# Side-chain changes in a minibinder against an acyl-CoA dehydrogenase

## The starting design

The starting design is a 63-residue minibinder whose two helices, joined by a loop, lie against a mostly helical surface of an acyl-CoA dehydrogenase from Ruegeria arenilitoris. All structures and binding outcomes here come from computation, not experiment.

Target sequence: MAIDIARVSIASGCCGLMQAALDTALSYSKNRKMFGGKNLDLDGIQWMLGEVATDLEASKLLYRKAAESLGTPEGPLMAAHAKRFVPDAAVKAANTCTQVLGGMGLLQPYGLDRLSRLAQMLRIVDGTTEISRVVIGRALQKRAVTLPDLPVPKGFGETG

Starting binder sequence: DDDDDDDDDDETEDSLFIKKITKLILDITEEIIDFVEEFVSEENKKNLKEPKEVIDKARKLLQ

Predicted complex (target, then binder):
């Protein structure tokens, strides 16, 4: 219970980080004049920020489901799913948003370097992505026992 | 020796340690949310309420 509570909470915090990174990048991008005259960078910015926005929505749905599942038999698995996915998405979002700001993303007033470090910290705290994969894998092994066997042709000499 | 896999209310030394670590993680996570509020647009600050509510619910479940 306690570990699962921590995992869901970490995922919720990562969504906060993703929201902050996305809002920072959008505010910068909407105020950016045609410096350098690179229209192609604006299109690339839209695609990069679109991926962050999608990952944020997916992350919100996943941690909400995990939070709703706390204290149920599904709780540990849903917490593992949230912990495996959401912190990785937050690190990716922070890195993507830093790229959108380019050299400006390294400057302290925008805070993206701190958001990236905090996302990495939350990724590691209470178990890495690898630990969450183990939890999911064990759940899949247990589920597989309940599935019907597939029909397979039998060969000679290997009956048993 | 009876099997105690029904130790729902039995707090072992490891269980208490995990609870302490969990409380620390909740506090750190909430501090991070408070920090990131500075970078979230005014319209999207409402989107930080739900993460804080998750942490508040998590604290109640931990008790």
């Amino acid at each position: 219970m306690a570990i699962d509570i921590a995992r869901v909470s970490i995922a919720s915090g990562c969504c906060g980080l993703m929201q902050a990174a996305l809002d920072t990048a959008l505010s910068y991008s909407k105020n950016r004049k045609m410096f350098g005259g690179k229209n192609l960078d604006l299109d690339g910015i839209q695609w990069m920020l679109g991926e962050v926005a999608t990952d944020l929505e997916a992350s919100k749905l996943l941690y909400r489901k995990a939070a709703e599942s706390l204290g149920t038999p599904e709780g540990p698995l849903m917490a593992a799913h949230a912990k495996r996915f959401v912190p990785d998405a937050a690190v990716k979002a922070a890195n993507t948003c830093t790229q959108v700001l380019g050299g400006m993303g390294l400057l302290q007033p925008y805070g993206l370097d701190r958001l990236s470090r905090l996302a990495q910290m939350l990724r590691i705290v209470d178990g890495t992505t690898e630990i969450s994969r183990v939890v999911i894998g064990r759940a899949l092994q247990k589920r597989a026992v309940t599935l019907p066997d597939l029909p397979v042709p039998k060969g000679f000499g290997e009956t048993g | 020796d009876d099997d105690d896999d029904d130790d729902d209310d039995d707090e072992t030394e490891d269980s208490l340690f995990i609870k302490k670590i969990t409380k620390l993680i909740l506090d750190i996570t909430e501090e991070i949310i408070d920090f990131v509020e500075e970078f979230v647009s005014e319209e999207n600050k409402k989107n930080l309420k739900e993460p804080k509510e998750v942490i508040d619910k998590a604290r109640k479940l931990l008790q």

The binder's first helix runs from target A2 and I3, past G13 and L17, to R114 and L118. Its loop meets target Q19, A20 and D23, and its second helix returns past Y63 and R64 toward I5. Each trial mutates the template, meaning the best design so far, and is compared with it.

## Trial 1: L26I and V40A

Binder L26, in the first helix, grazes target I5 and S9, while V40, in the loop, packs against target Q19 and A20. Grafting L26I and V40A onto the template is predicted to loosen its grip. No reliable pose emerges. Alanine may leave the loop underpacked, but the two effects cannot be separated.

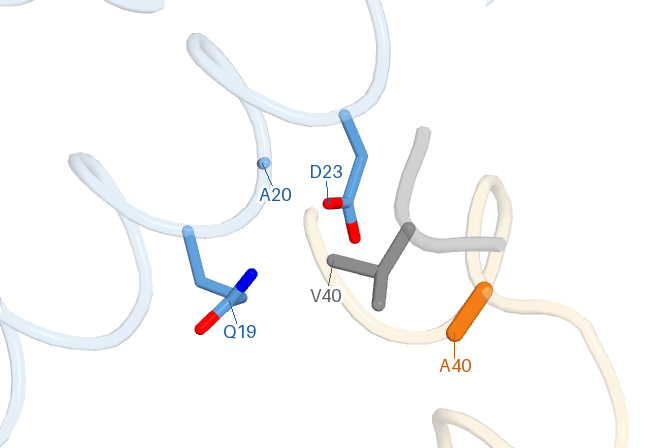
V40A near target Q19, A20 and D23, with the old side chain gray, the new one orange and target residues blue. Only one of the repeated predictions is pictured each time, with dashes for its possible hydrogen bonds; some don't hold up in repeat predictions, and the text doesn't count them.

## Trial 2: V40L

V40L alone lengthens the loop side chain resting on target Q19 and A20. It yields a looser binder in the model, with an uncertain placement. Together with the previous trial, this suggests a space suited to valine's size and shape.

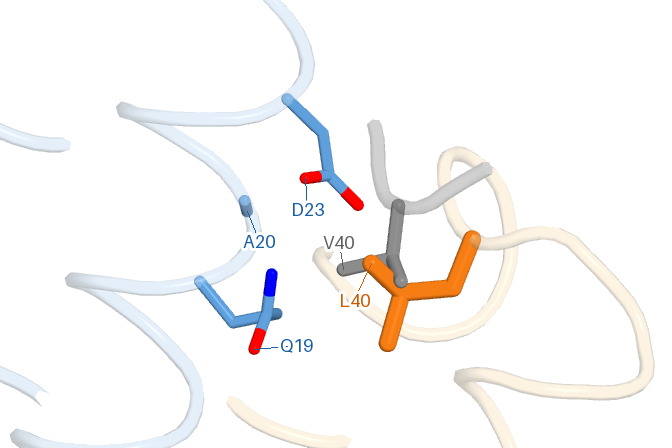
V40L beside target Q19, A20 and D23.

## Trial 3: L26W and N47M

Binder L26 lies at the edge of target I5 and S9, and N47, in the second helix, hydrogen bonds to target Q19. With L26W and N47M, the binder is expected to grip worse. Its position is unresolved. Tryptophan may be too bulky, and methionine cannot replace the amide's hydrogen bond.

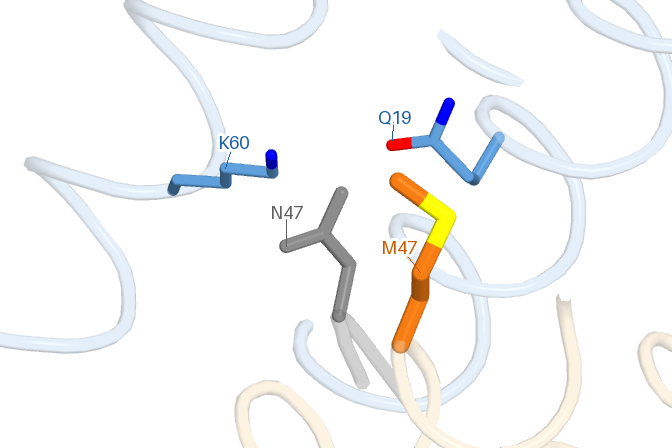
N47M, overlaid on the template's pose, near target Q19 and K60.

## Trial 4: V36Y and E50R

Binder V36 sits on target G16, L17 and A20, while E50 forms a salt bridge with target R64 and a hydrogen bond with Y63. Introducing V36Y and E50R loosens the predicted grip and leaves no dependable pose. Tyrosine could crowd the target helix, and arginine would put like charges face to face.

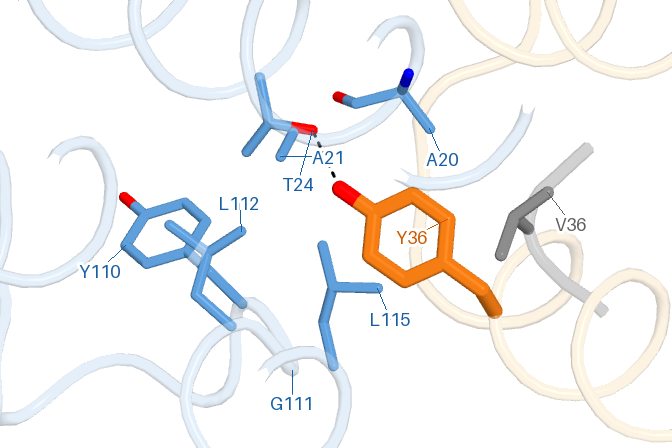
V36Y among target A20, T24, Y110 and L115.

## Trial 5: V36I

V36I adds one carbon to the binder side chain over target G16, L17 and A20. The result is a looser binder by prediction, without a settled pose. Glycine and alanine let helices approach closely, so even slight extra bulk may hold them apart.

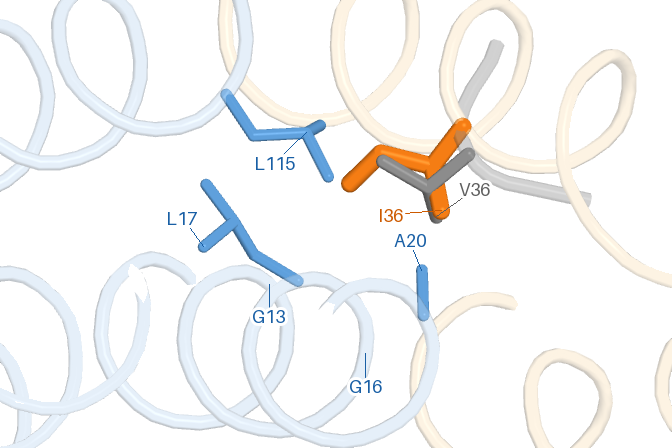
V36I facing target G16, L17 and A20.

## Trial 6: A58I

Binder A58, in the second helix, only brushes target I5 and S9. With A58I, the modelled grip is worse, and the binder cannot be placed with confidence. Isoleucine branches right beside the backbone, a shape that may fit poorly here.

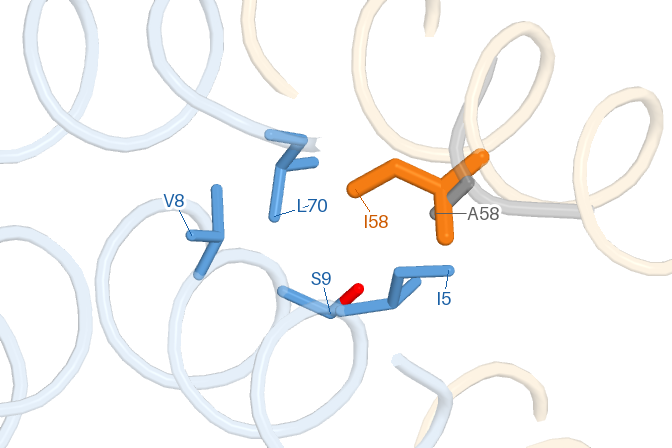
A58I near target I5, V8, S9 and L70.

## Trial 7: T29N

Binder T29, in the first helix, lightly touches target S9, I10, G13 and L122. Grafting T29N onto the template is predicted to weaken its hold. No clear pose results. This partly nonpolar site may suit compact threonine better than an amide needing more hydrogen-bond partners.

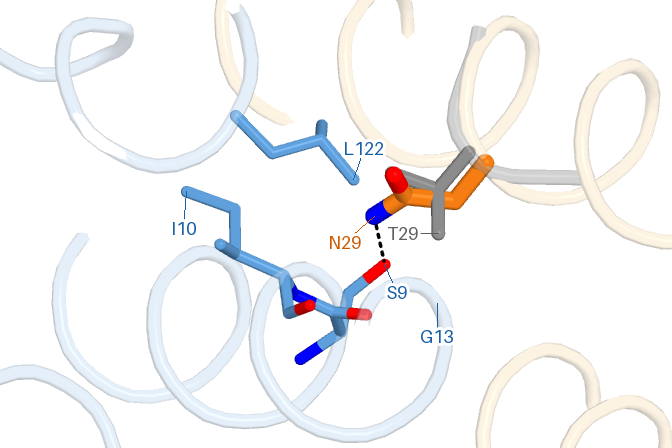
T29N amid target S9, I10, G13 and L122.

## Trial 8: I33L, F35Y and N44S

Binder I33 packs on target G13, and F35 on target R114 and L118. N44, early in the second helix, contacts target Q19 and hydrogen bonds to D23. Applied together, I33L, F35Y and N44S yield a tighter predicted binder, which becomes the template.

L33 and Y35 keep their predecessors' partners, and S44 retains the Q19 contact and the D23 bond. Such similar contacts do not explain the gain, and no single mutation can take the credit.

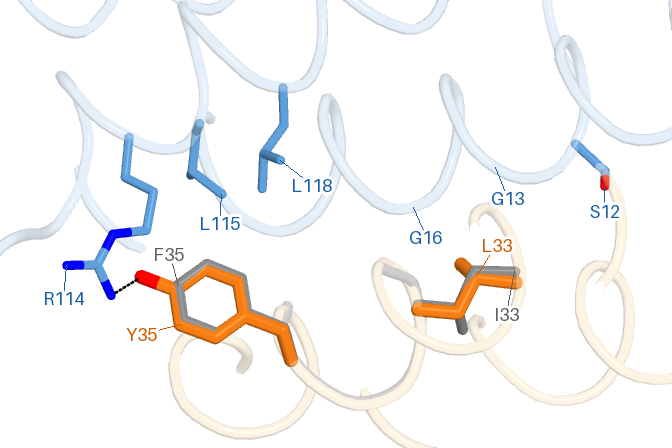
F35Y and I33L with target G13, R114 and L118.

## Trial 9: P51A

Binder P51 lies within the second helix, against target S12. With P51A, the binder is predicted to grip far better, and the mutation is carried forward.

A51 still touches S12. Binder T22 and L26 gain packing on target I5, and S44 gains a hydrogen bond to target Q19. Binder V36, F39 and E50 lose interactions with target L17, Y110 and Y63, respectively. Proline lacks a backbone amide hydrogen, so removing it probably regularizes the helix and lets the binder reseat.

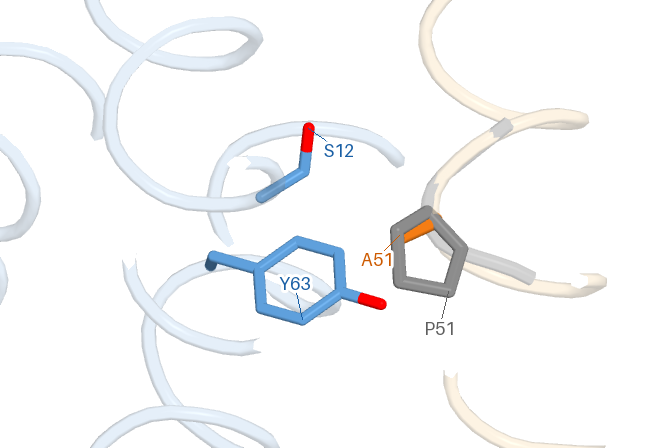
P51A beside target S12 and Y63.

## Trial 10: L48D and E50V

In the binder's second helix, L48 packs on target Q19 and E50 pairs with target R64. Adding L48D and E50V loosens the computed grip. D48 hardly reaches target G16, and V50 touches R64 without a salt bridge. Lost nonpolar packing and charge pairing probably outweigh the contacts that binder Y35 and V36 gain with target L115 and L17.

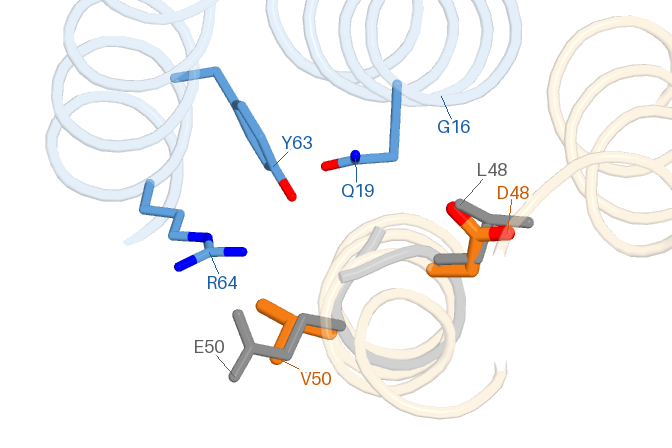
E50V and L48D with target G16, Q19, Y63 and R64.

## Trial 11: K19N and N47G

Binder K19 skims target A2, while N47 hydrogen bonds to target Q19 and packs on K60. K19N and N47G yield a binder predicted to be about equivalent to the template, which stays. N19 remains marginal, and G47 only brushes target Y63 and R64. The bond from binder position 47 thus appears dispensable in this template.

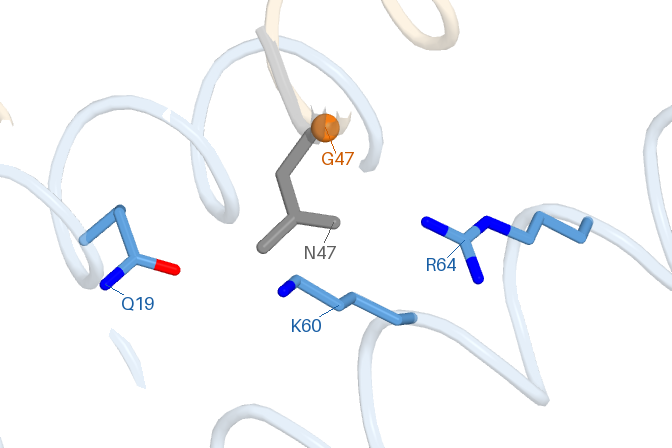
N47G near target Q19, K60 and R64.

## Trial 12: I32Y and L33N

Binder I32 nestles against target L17, L118 and L122, and L33 covers target G13. With I32Y and L33N, the expected grip is far worse, and no credible pose remains. Both mutations bring polar groups into a nonpolar patch, where shedding water is probably costly, and tyrosine also adds bulk.

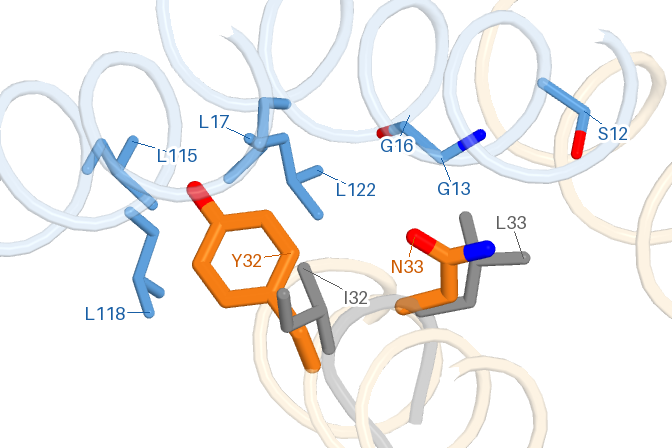
I32Y and L33N, overlaid on the template's pose, with target G13, L17, L118 and L122.

## Trial 13: L48I and A58L

Binder L48 rests on target Q19, and A58 scarcely meets target I5. Grafting L48I and A58L onto the template improves its predicted grip, and both are retained.

I48 packs on target G16, and L58 reaches target I5, V8 and S9. Binder L26 and T29 gain packing on target S9, and V36 on L17, while binder A51 and V54 ease away from target S12 and A67. Leucine branches farther out than the isoleucine tried at 58 and may fill that space more comfortably, though L48I and the changed template could also matter.

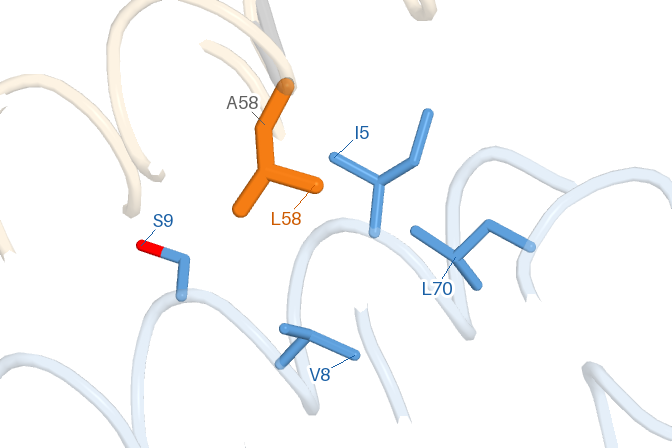
A58L with target I5, V8, S9 and L70.

## Trial 14: L26E, S41F and A51R

Binder L26 packs on target I5 and S9, S41 bonds to target D23 through backbone and side chain, and A51 grazes target S12 and Y63. L26E, S41F and A51R yield a far looser binder in the model, with no trustworthy pose. A buried charge at 26, the lost hydroxyl at 41 and crowding at 51 are all plausible causes.

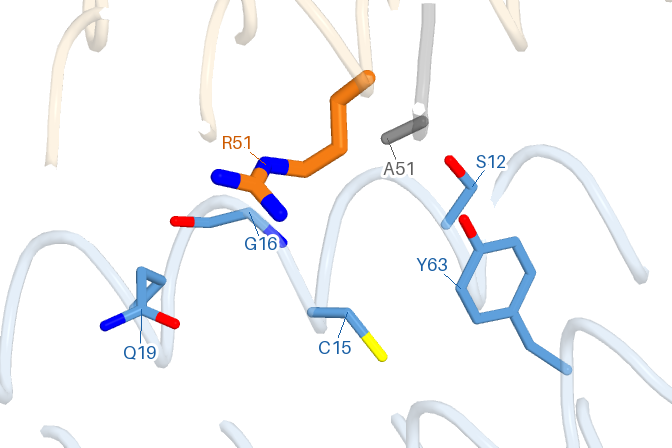
A51R near target S12, G16, Q19 and Y63.

## Trial 15: I21T and T22V

Binder I21 has no persistent target contact, whereas T22 packs on target A2, I5 and A6 and hydrogen bonds to the A2 backbone. With I21T and T22V, the predicted grip is about the same, so neither is kept. T21 stays off the interface, and V22 preserves the packing without the bond, suggesting that shape matters more than the hydroxyl.

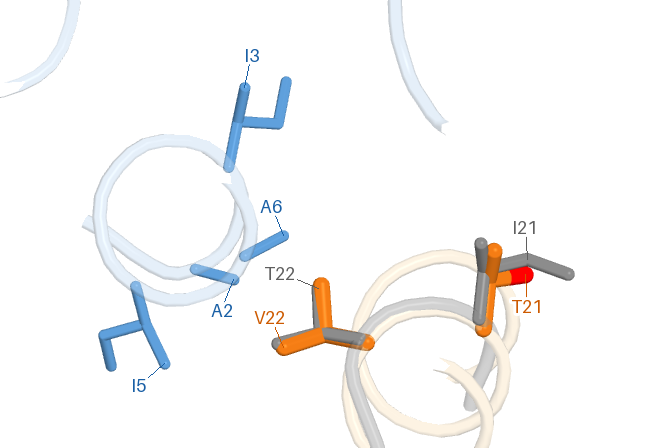
T22V and I21T beside target A2, I3, I5 and A6.

## Trial 16: Y35W and V36T

Binder Y35 packs on target R114 and L118 and, in this template, hydrogen bonds to R114. V36 covers target G16, L17 and A20. Introducing Y35W and V36T leaves the modelled grip essentially unchanged, and the template stands.

W35 loses the bond but adds target L115, and binder F39 gains target A20, perhaps in compensation. T36, close to valine in shape, keeps the same partners.

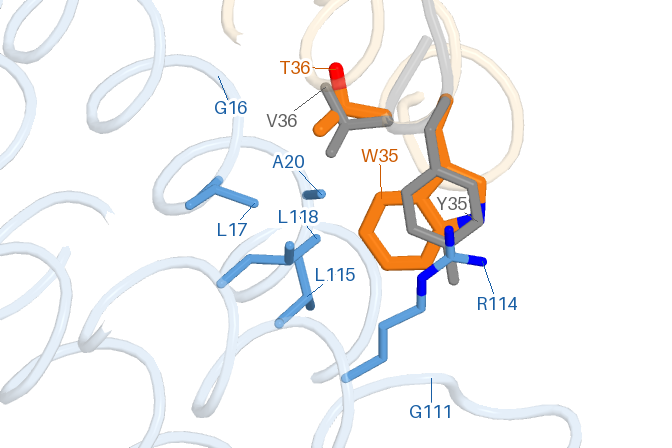
Y35W and V36T with target G16, L17, A20, R114, L115 and L118.

## Trial 17: K19L and T29K

Binder K19 barely reaches target A2, while T29 now packs on and hydrogen bonds to target S9. K19L and T29K yield a far looser predicted binder whose placement is uncertain. T29K is the likelier cause, since it puts a long, charged side chain where asparagine was already unfavorable, but it is not tested alone.

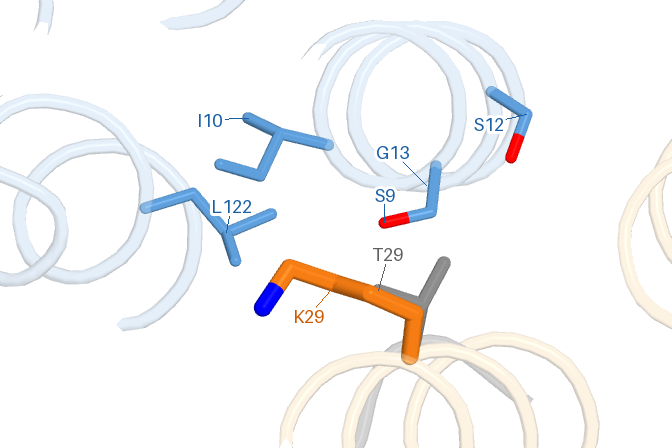
T29K among target S9, I10, G13 and L122.

## Trial 18: V36A

V36A trims the binder side chain lying on target G16, L17 and A20. With it, the binder is expected to grip about the same, and valine stays. A36 keeps only G16. Binder Y35 loses its bond to target R114 but gains L115, and F39 gains target A20 and G111. These neighbors seem to make up for the smaller side chain.

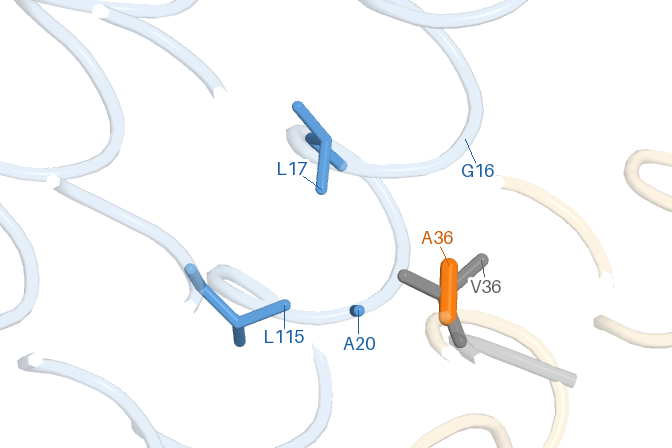
V36A facing target G16, L17, A20 and L115.

## Trial 19: L33I, V36I and I55T

Binder L33 covers target G13, V36 contacts target G16, L17 and A20, and I55, in the second helix, packs on target S9. Grafting L33I, V36I and I55T onto the template greatly loosens its predicted grip.

I33 keeps G13, but I36 loses A20, T55 only grazes target S12, and binder I48 leaves target G16. Crowding at 36 would agree with the earlier V36I result, although the reversion at 33 and lost packing at 55 may contribute.

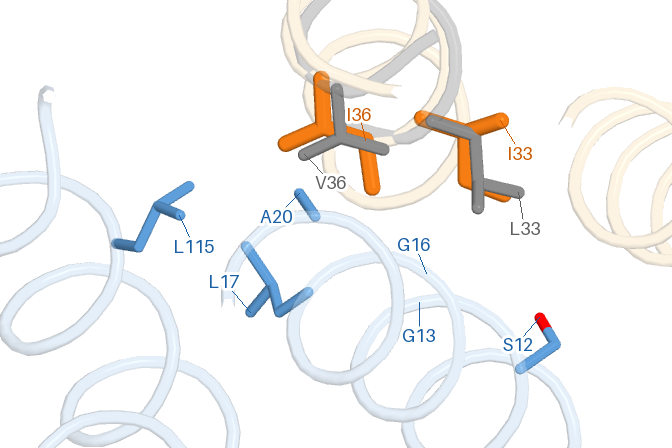
V36I and L33I with target G13, G16, L17 and A20.

## The final design

The best design is the template from trial 13, carrying I33L, F35Y, N44S, L48I, P51A and A58L. It has a confidently modelled interface and is predicted to bind far better than the starting design.

Final binder sequence: DDDDDDDDDDETEDSLFIKKITKLILDITEEILDYVEEFVSEESKKNIKEAKEVIDKLRKLLQ

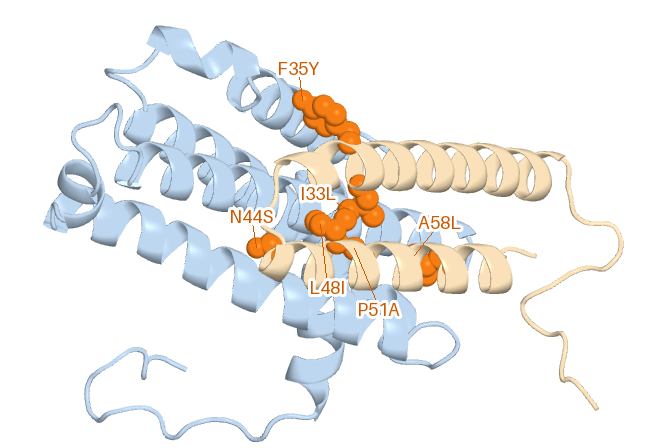
The final complex, with the target pale blue, the binder pale orange and side chains that differ from the start as orange spheres.

## What this target wants from a binder

The predictions favor close, mostly nonpolar packing along the target helix running from A2 to D23. Binder I25, L26, I55 and L58 cover the region around target I5, A6 and S9, while I32 and L33 meet the target's leucine patch and G13. Compact side chains suit the closest approaches: threonine or valine at binder 22, threonine at 29, valine or something smaller at 36, and valine at 40. An aromatic residue at binder 35 lies against target R114 and L118. Alanine in place of proline at binder 51 gives the clearest single gain.

The favored polar contacts join binder S41 and S44 to target D23, S44 to target Q19, and E50 to target R64, though none is tested in isolation. The side-chain hydrogen bonds from binder 22, 35 and 47 appear expendable.

The predictions disfavor extra bulk at binder 36 or 40, asparagine at 29 and isoleucine at 58. Combined mutations also caution against charges at binder 26, 29, 48 or 51, polar groups at 32 and 33, and losing the negative charge opposite target R64.